# Side-chain substitutions in a nanobody against a Micrococcales cytoplasmic protein

A surface that mixes greasy side chains, exposed backbone and charges of both signs asks a binder to supply several kinds of chemistry in a small space. This site, on a cytoplasmic protein from Micrococcales, places a helical segment beside strands bearing acidic, basic and nonpolar residues. All structures and binding effects described here are computed, and none is measured.

Target sequence: MVSEDPLVTNPDRYSLLFENEFVRVLDYLDAPGDETSPHEHPNSVMITLTAFHRLLQSGDAEREVALPAGIATWLPAQRHAGRNVGETPTHTIFVELKGVAAGAPDAAAIGPQATIT

Starting nanobody: QVQLQESGGGLVQAGGSLRLSCAASERTPDNNIMGWFRQGPGKEREFAAAINWDVGSTYYADSVKGRFTISRDNDKNTVYLQMNSLKPDDTAVYYCAATPTPYRIRIGSEDSYGYWGQGTQVTVSS

Folding the sequences together gives this model.
């Protein structure tokens, strides 16, 4: 069980698309300038539907993430908040893993593993 | 057309417990969400708890987490809300709600819910 579930903490940004015993699939959509309250993600595959530019925060640490549309990357379990600092909407899909594969939040993790220059 | 009927509201002392029931007139579609919203005096209606009917995943607002437990009985088309350690701030009309379709559900937003009960009053005295 995720203690700060994005579907509850950020109901205007996250929607449930699909769920079974193995995965839960979320749709995330925002507009430039939109922010999220802190929330937890389990280990998940993050898929970008649009290119975006976000500022992610975890505690006192920050990370800017800019990714192109159409990639899949690993999002380690983490607790974060974010803001769209780009000029286009963020539209991403999260395929959250359940059970042991869900992992536990890593305080050092901020954003996806992908690093695009 | 789904009709929802709440029961189990009433007056209870702070620290006490109460169990709400919500019976649905027919089985909801697969992956639909059923839940509870509440509206306290002078406040906006707010999310309390929800459950995925088929998978059984549960969702709770922070204000009730650890004190309220939502559950379901698929054979009776009924969801339950067990409310423990009640506080005066829990005083509200509690509404049962269900999503009309299983697609793109914003679980904590009342906009995703299309079927609503008439509400049951819960009053927590100090």
């Amino acid at each position: 069980m995720v203690s700060e579930d994005p579907l509850v903490t950020n109901p205007d940004r996250y929607s449930l698309l699909f769920e079974n015993e193995f995965v839960r699939v979320l749709d995330y959509l925002d507009a430039p300038g939109d922010e999220t309250s802190p929330h937890e993600h389990p280990n998940s595959v993050m898929i970008t539907l649009t290119a975006f530019h976000r500022l992610l925060q975890s505690g006192d640490a920050e990370r800017e993430v800019a990714l192109p549309a159409g990639i899949a990357t690993w999002l380690p379990a983490q607790r974060h908040a974010g803001r769209n600092v780009g000029e286009t909407p963020t539209h991403t899909i999260f395929v959250e893993l359940k059970g042991v594969a869900a992992g536990a939040p890593d305080a050092a993790a901020i954003g996806p593993q992908a690093t695009i220059t | 057309q789904v009709q929802l009927q709440e029961s189990g509201g009433g007056l209870v002392q702070a620290g006490g417990s109460l169990r709400l029931s919500c019976a649905a007139s027919e089985r909801t579609p697969d992956n639909n969400i059923m839940g509870w919203f509440r509206q306290g005096p002078g406040k906006e209606r707010e999310f309390a708890a929800a459950i995925n009917w088929d998978v059984g995943s549960t969702y709770y607002a922070d204000s009730v987490k650890g004190r309220f437990t939502i559950s379901r009985d698929n054979d009776k088309n009924t969801v339950y809300l067990q409310m423990n350690s009640l506080k005066p701030d829990d005083t509200a009309v509690y509404y049962c709600a269900a999503t009309p379709t299983p697609y793109r559900i914003r679980i904590g937003s009342e906009d995703s819910y299309g079927y609503w009960g008439q509400g049951t009053q819960v009053t927590v005295s100090s």

Numbering runs sequentially along each chain and follows no antibody scheme. Initially, the binder's CDR2 loop gathers around target Glu19, while CDR3 pairs with the backbone of target Leu16. Every substitution is in the binder, and each variant is built on and compared with the incumbent, the best design so far.

## Valine in place of Gly108

Versus the starting design, this variant is predicted to bind better. In CDR3, glycine only grazes target Leu7 and Pro11, whereas valine rests against target Val8 and Pro11, plausibly covering exposed nonpolar surface. Elsewhere, binder Ile33 gains contact with target Leu16, while binder Phe47 and Arg106 lose their packing on target Val8 and Ser15, respectively. The variant becomes the incumbent.

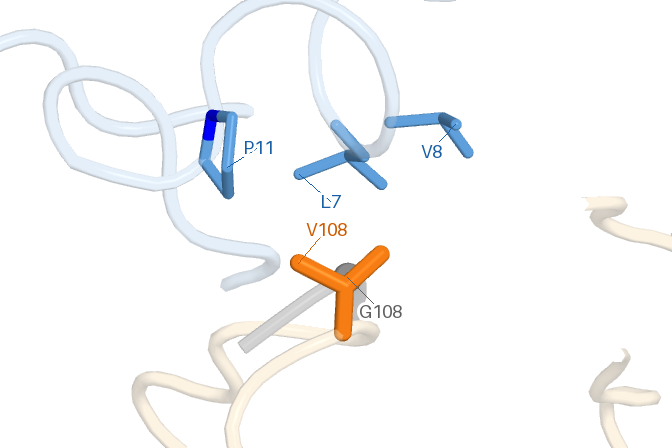
Valine in place of Gly108 near target Leu7, Val8 and Pro11, with the old side chain gray, the new one orange and target residues blue. In every panel, a dashed line is a polar contact in that particular model; the description keeps to bonds found in a majority of the models.

## Alanine in place of Met34

With alanine here, the modelled hold on the target is essentially unchanged. Neither side chain at this CDR1 position keeps in touch with the target, which fits the neutral result. Met34 stays.

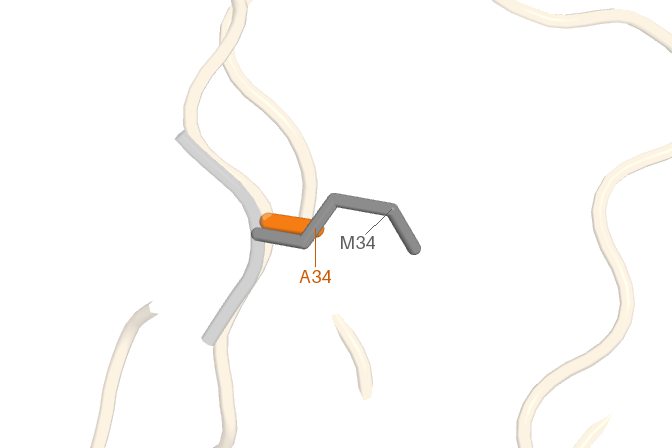
Alanine in place of Met34, with no target residue near enough to draw.

## Proline in place of Ser57

This CDR2 substitution sharply decreases predicted affinity. Serine hydrogen-bonds to target Glu19, but proline merely brushes target Glu19 and Lys98. Proline has no hydrogen-bond donor and restricts the backbone, and either property could contribute. It is discarded.

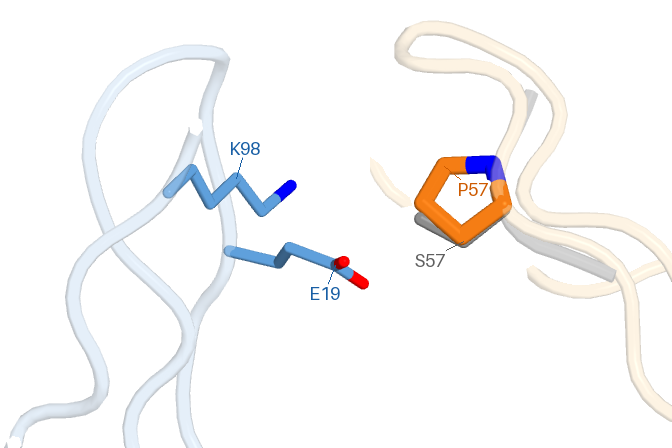
Proline in place of Ser57, beside target Glu19 and Lys98.

## Aspartate in place of Tyr59, glycine in place of Ile105

Computed target engagement falls far below the incumbent's. Tyr59, in CDR2, lies against target Asp5, Leu7 and Val8 and hydrogen-bonds to target Arg24; Ile105, in CDR3, pairs with the backbone of target Leu16. The variant cannot be placed reliably. Losing the ring or loosening the backbone could be responsible, and neither substitution is kept.

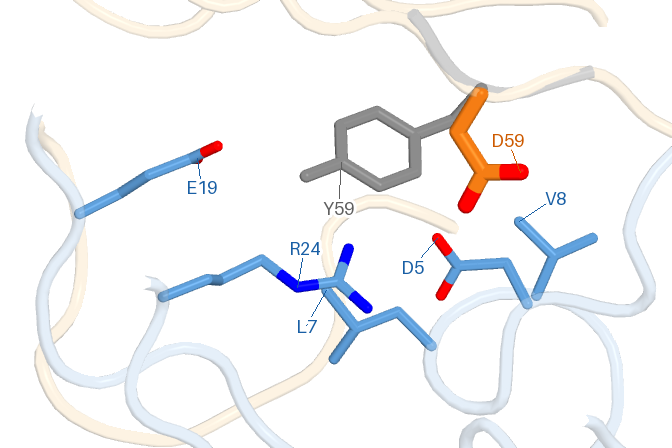
Aspartate in place of Tyr59, overlaid on the earlier pose with target Asp5, Leu7, Val8, Glu19 and Arg24.

## Aspartate in place of Asn52

Versus the incumbent, this variant is expected to bind far worse. The CDR2 asparagine hydrogen-bonds to target Glu19. Aspartate has nearly the same shape but sets one negative charge beside another, so repulsion is the likely cause. Asn52 stays.

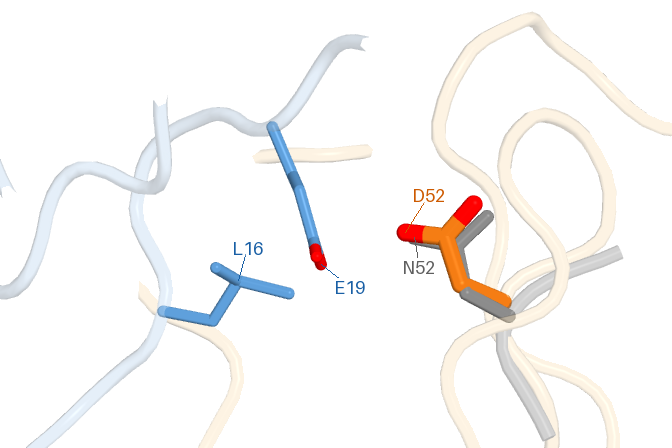
Aspartate in place of Asn52, near target Leu16 and Glu19.

## Proline in place of Asn32, arginine in place of Ser57

With this pair, the predicted hold tightens. Where serine offers a hydrogen bond, arginine forms a salt bridge with target Glu19 and packs against both it and target Arg24. The gain comes despite nearby positive charges on target Arg24 and Lys98, and despite binder Asn52 losing its bond to Glu19.

Position 32, in CDR1, has no lasting target contact before or after. The salt bridge is an attractive explanation, but an indirect effect of proline cannot be excluded. Both substitutions join Val108 in the new incumbent.

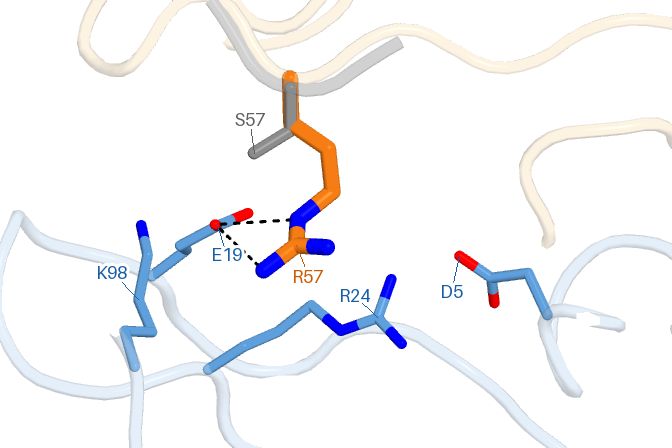
Arginine in place of Ser57, among target Asp5, Glu19, Arg24 and Lys98.

## Glycine in place of Arg57, serine in place of Pro102

Together these substitutions decrease predicted affinity. Glycine gives up arginine's salt bridge and packing, and serine loses the CDR3 proline's faint contact with target Leu16 and Leu17. Binder Asn52 regains its bond to target Glu19 and binder Arg104 settles against target Leu17, apparently without making up the loss. The incumbent stands.

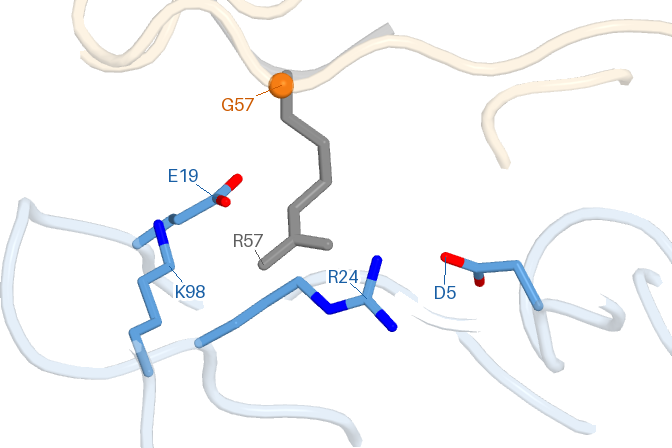
Glycine in place of Arg57, with target Asp5, Glu19, Arg24 and Lys98.

## Tryptophan in place of Tyr59

Modelled engagement is greatly reduced relative to the incumbent. Tryptophan still covers target Leu7 and Val8, but it trades packing on target Asp5 for a hydrogen bond and loses the bond to target Arg24. This suggests that tyrosine's size and hydroxyl matter beyond its being aromatic. Tyr59 stays.

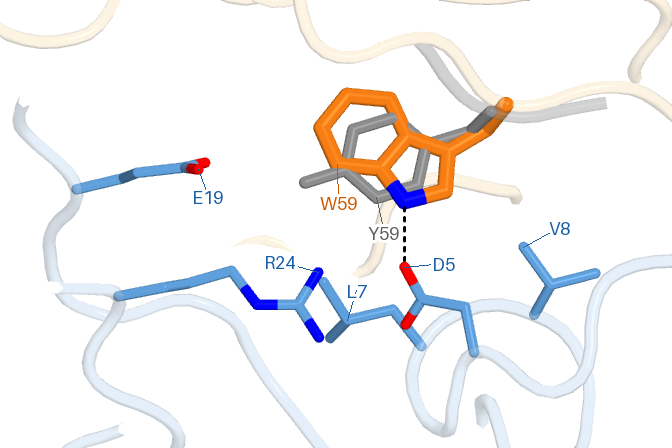
Tryptophan in place of Tyr59, with target Asp5, Leu7, Val8, Glu19 and Arg24.

## Serine in place of Arg57, asparagine in place of Ile105

Versus the incumbent, this pair is predicted to bind far worse. Serine returns to a simple hydrogen bond with target Glu19. Asparagine preserves the backbone bond to target Leu16 but loses the packing that isoleucine now makes there. A salt bridge and a nonpolar contact vanish together, so their costs cannot be separated. Neither substitution is retained.

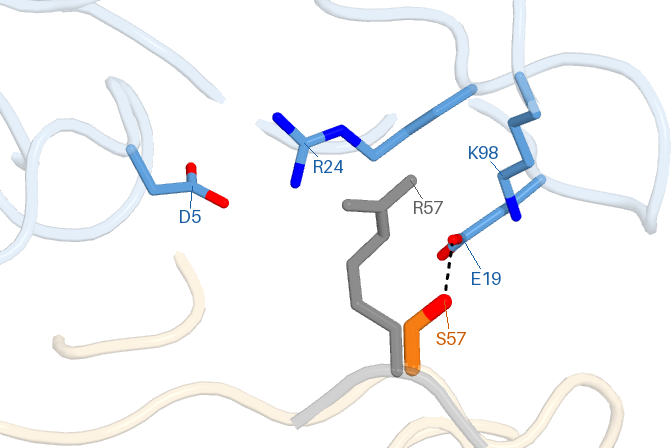
Serine in place of Arg57, near target Asp5, Glu19, Arg24 and Lys98.

## Glutamine in place of Arg57, histidine in place of Ile105

With these substitutions, the computed hold loosens markedly. Glutamine lacks the charge that pairs with target Glu19, and histidine puts a polar ring where isoleucine meets target Leu16. No dependable pose emerges to show which matters more, and both are dropped.

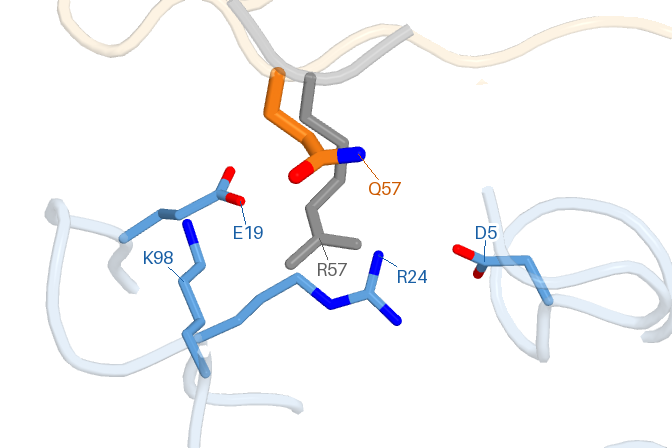
Glutamine in place of Arg57, with target Asp5, Glu19, Arg24 and Lys98.

## Leucine in place of Arg57, isoleucine in place of Val108

The two changes greatly decrease predicted affinity. Leucine cannot form a salt bridge with target Glu19, and isoleucine adds bulk where valine meets target Val8 and Pro11. The new contacts are uncertain, so crowding at position 108 remains conjecture. The incumbent stands.

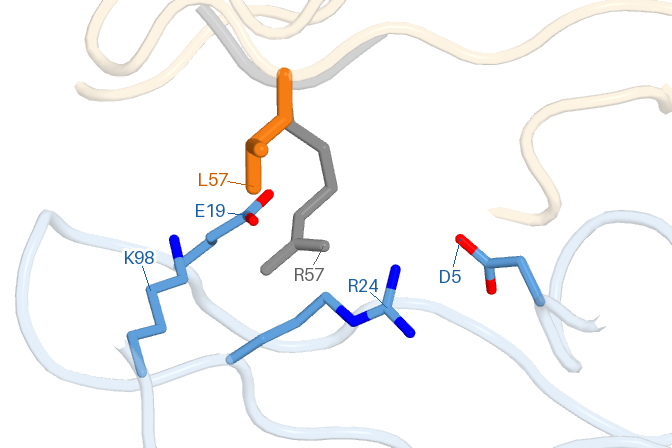
Leucine in place of Arg57, with target Asp5, Glu19, Arg24 and Lys98.

## Valine in place of Ile33, glutamate in place of Tyr59

Expected engagement drops steeply relative to the incumbent. Valine shortens the CDR1 side chain that reaches target Leu16. Glutamate replaces the ring on target Leu7 and Val8 with a negative charge, possibly near target Asp5. The model finds no convincing placement to tell these effects apart, and both substitutions are discarded.

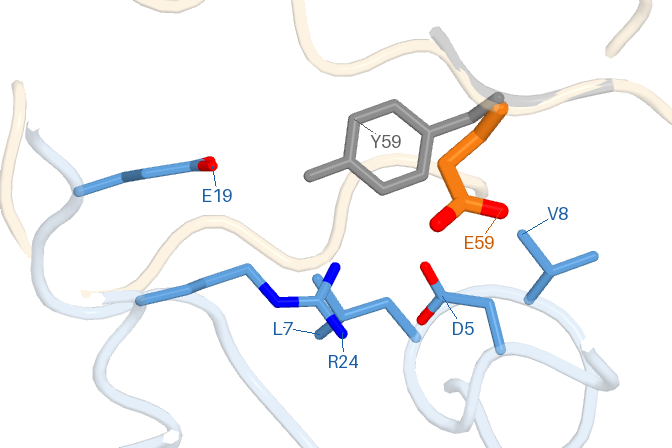
Glutamate in place of Tyr59, overlaid on the earlier pose with target Asp5, Leu7, Val8, Glu19 and Arg24.

## Glutamine in place of Arg104, phenylalanine in place of Ile105

Versus the incumbent, this CDR3 variant is predicted to bind much worse. Arg104 packs on target Ser15, pairs with the backbone of target Leu16 and forms a salt bridge with target Asp27. Glutamine instead touches target Leu17 and hydrogen-bonds to Asp27. Phenylalanine keeps its own backbone bond to Leu16 but loses isoleucine's packing.

Binder Lys65, in the framework, gains contact with target Val2, which seems insufficient to offset the losses along the strand. Neither substitution is kept.

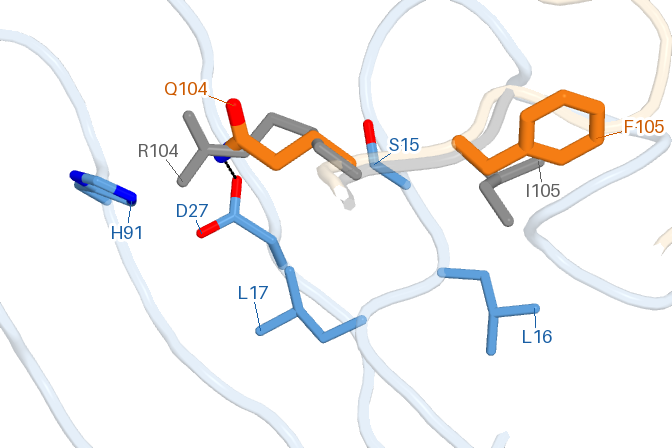
Glutamine in place of Arg104 and phenylalanine in place of Ile105, beside target Ser15, Leu16, Leu17, Asp27 and His91.

## Leucine in place of Arg104

With leucine here, the modelled hold loosens. It keeps the backbone bond to target Leu16 and lies against target Ser15, Leu17 and Asp27, but forms no salt bridge. Because this substitution comes alone, it suggests that the added packing does not repay the lost charge pair. Arg104 stays.

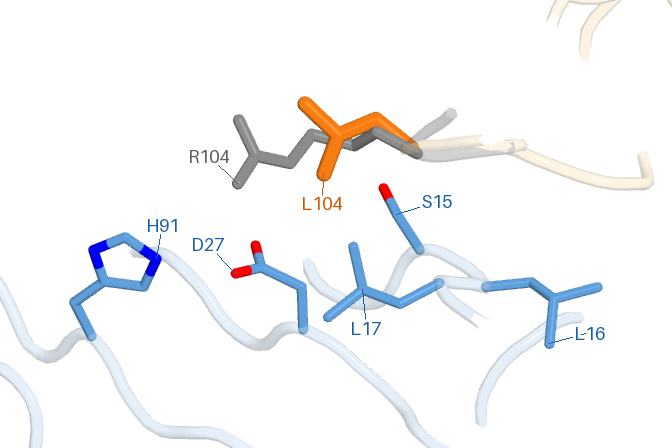
Leucine in place of Arg104, beside target Ser15, Leu16, Leu17, Asp27 and His91.

## Glutamine in place of Tyr103, valine in place of Ile107

These CDR3 changes leave predicted affinity about the same. Tyrosine only skims target Leu16, and glutamine likewise skims target Leu16 and Leu17. Valine retains just a trace of isoleucine's contact with target Leu7, and binder Tyr59 stops packing on target Asp5. These contacts appear to have some slack, but the incumbent remains.

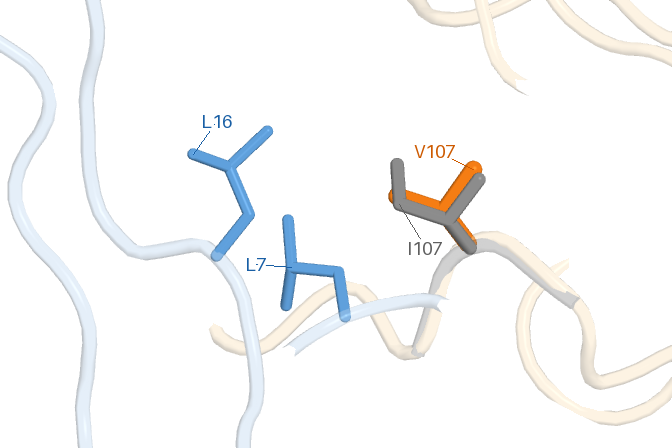
Valine in place of Ile107, near target Leu7 and Leu16.

## Asparagine in place of Val55, methionine in place of Arg104

Computed engagement is far lower than the incumbent's. Asparagine makes polar a CDR2 side chain that rests on target Glu19 and Asn20, while methionine removes the charge facing target Asp27. Without a trustworthy pose, the loss cannot be assigned to either, and both are dropped.

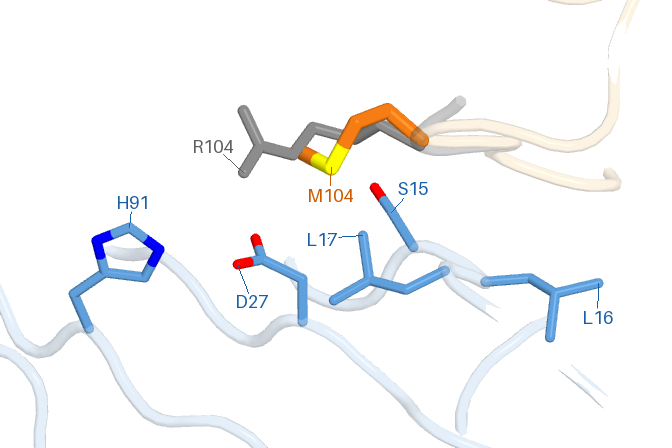
Methionine in place of Arg104, with target Ser15, Leu16, Leu17, Asp27 and His91.

## What the target asks of a binder

The best design carries Pro32, Arg57 and Val108. It is predicted to bind far better than the starting nanobody, with moderate confidence in its modelled interface.

Final nanobody: QVQLQESGGGLVQAGGSLRLSCAASERTPDNPIMGWFRQGPGKEREFAAAINWDVGRTYYADSVKGRFTISRDNDKNTVYLQMNSLKPDDTAVYYCAATPTPYRIRIVSEDSYGYWGQGTQVTVSS

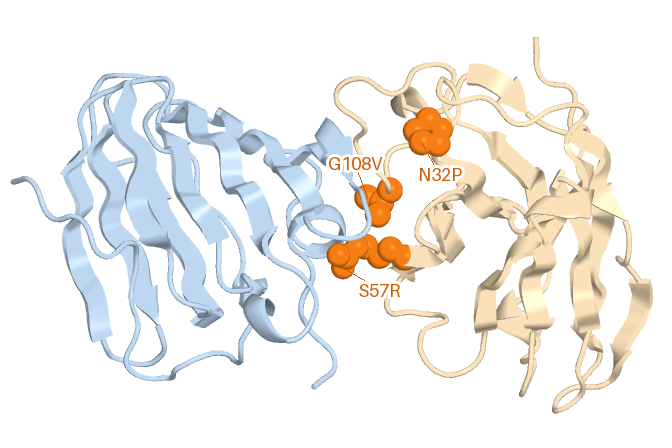
The final complex, with the target pale blue, the binder pale orange and side chains that differ from the start as orange spheres.

The predictions favor positive charges facing the target's acids: binder Arg57 at Glu19 and binder Arg104 at Asp27. They favor backbone pairing from binder positions 104 and 105 to target Leu16, with isoleucine at 105 packing against it, although positions 57 and 105 are seen largely through paired substitutions. Over the target's helical patch, they favor tyrosine at binder position 59, which also bonds to target Arg24, and valine at 108. Binder Ile33 and Val55 add nonpolar contact, while positions 34, 103 and 107 appear tolerant of the replacements tried.

The predictions argue against an acid at binder position 52 beside target Glu19, proline at 57, tryptophan at 59, and giving up either salt-bridging arginine for a neutral side chain.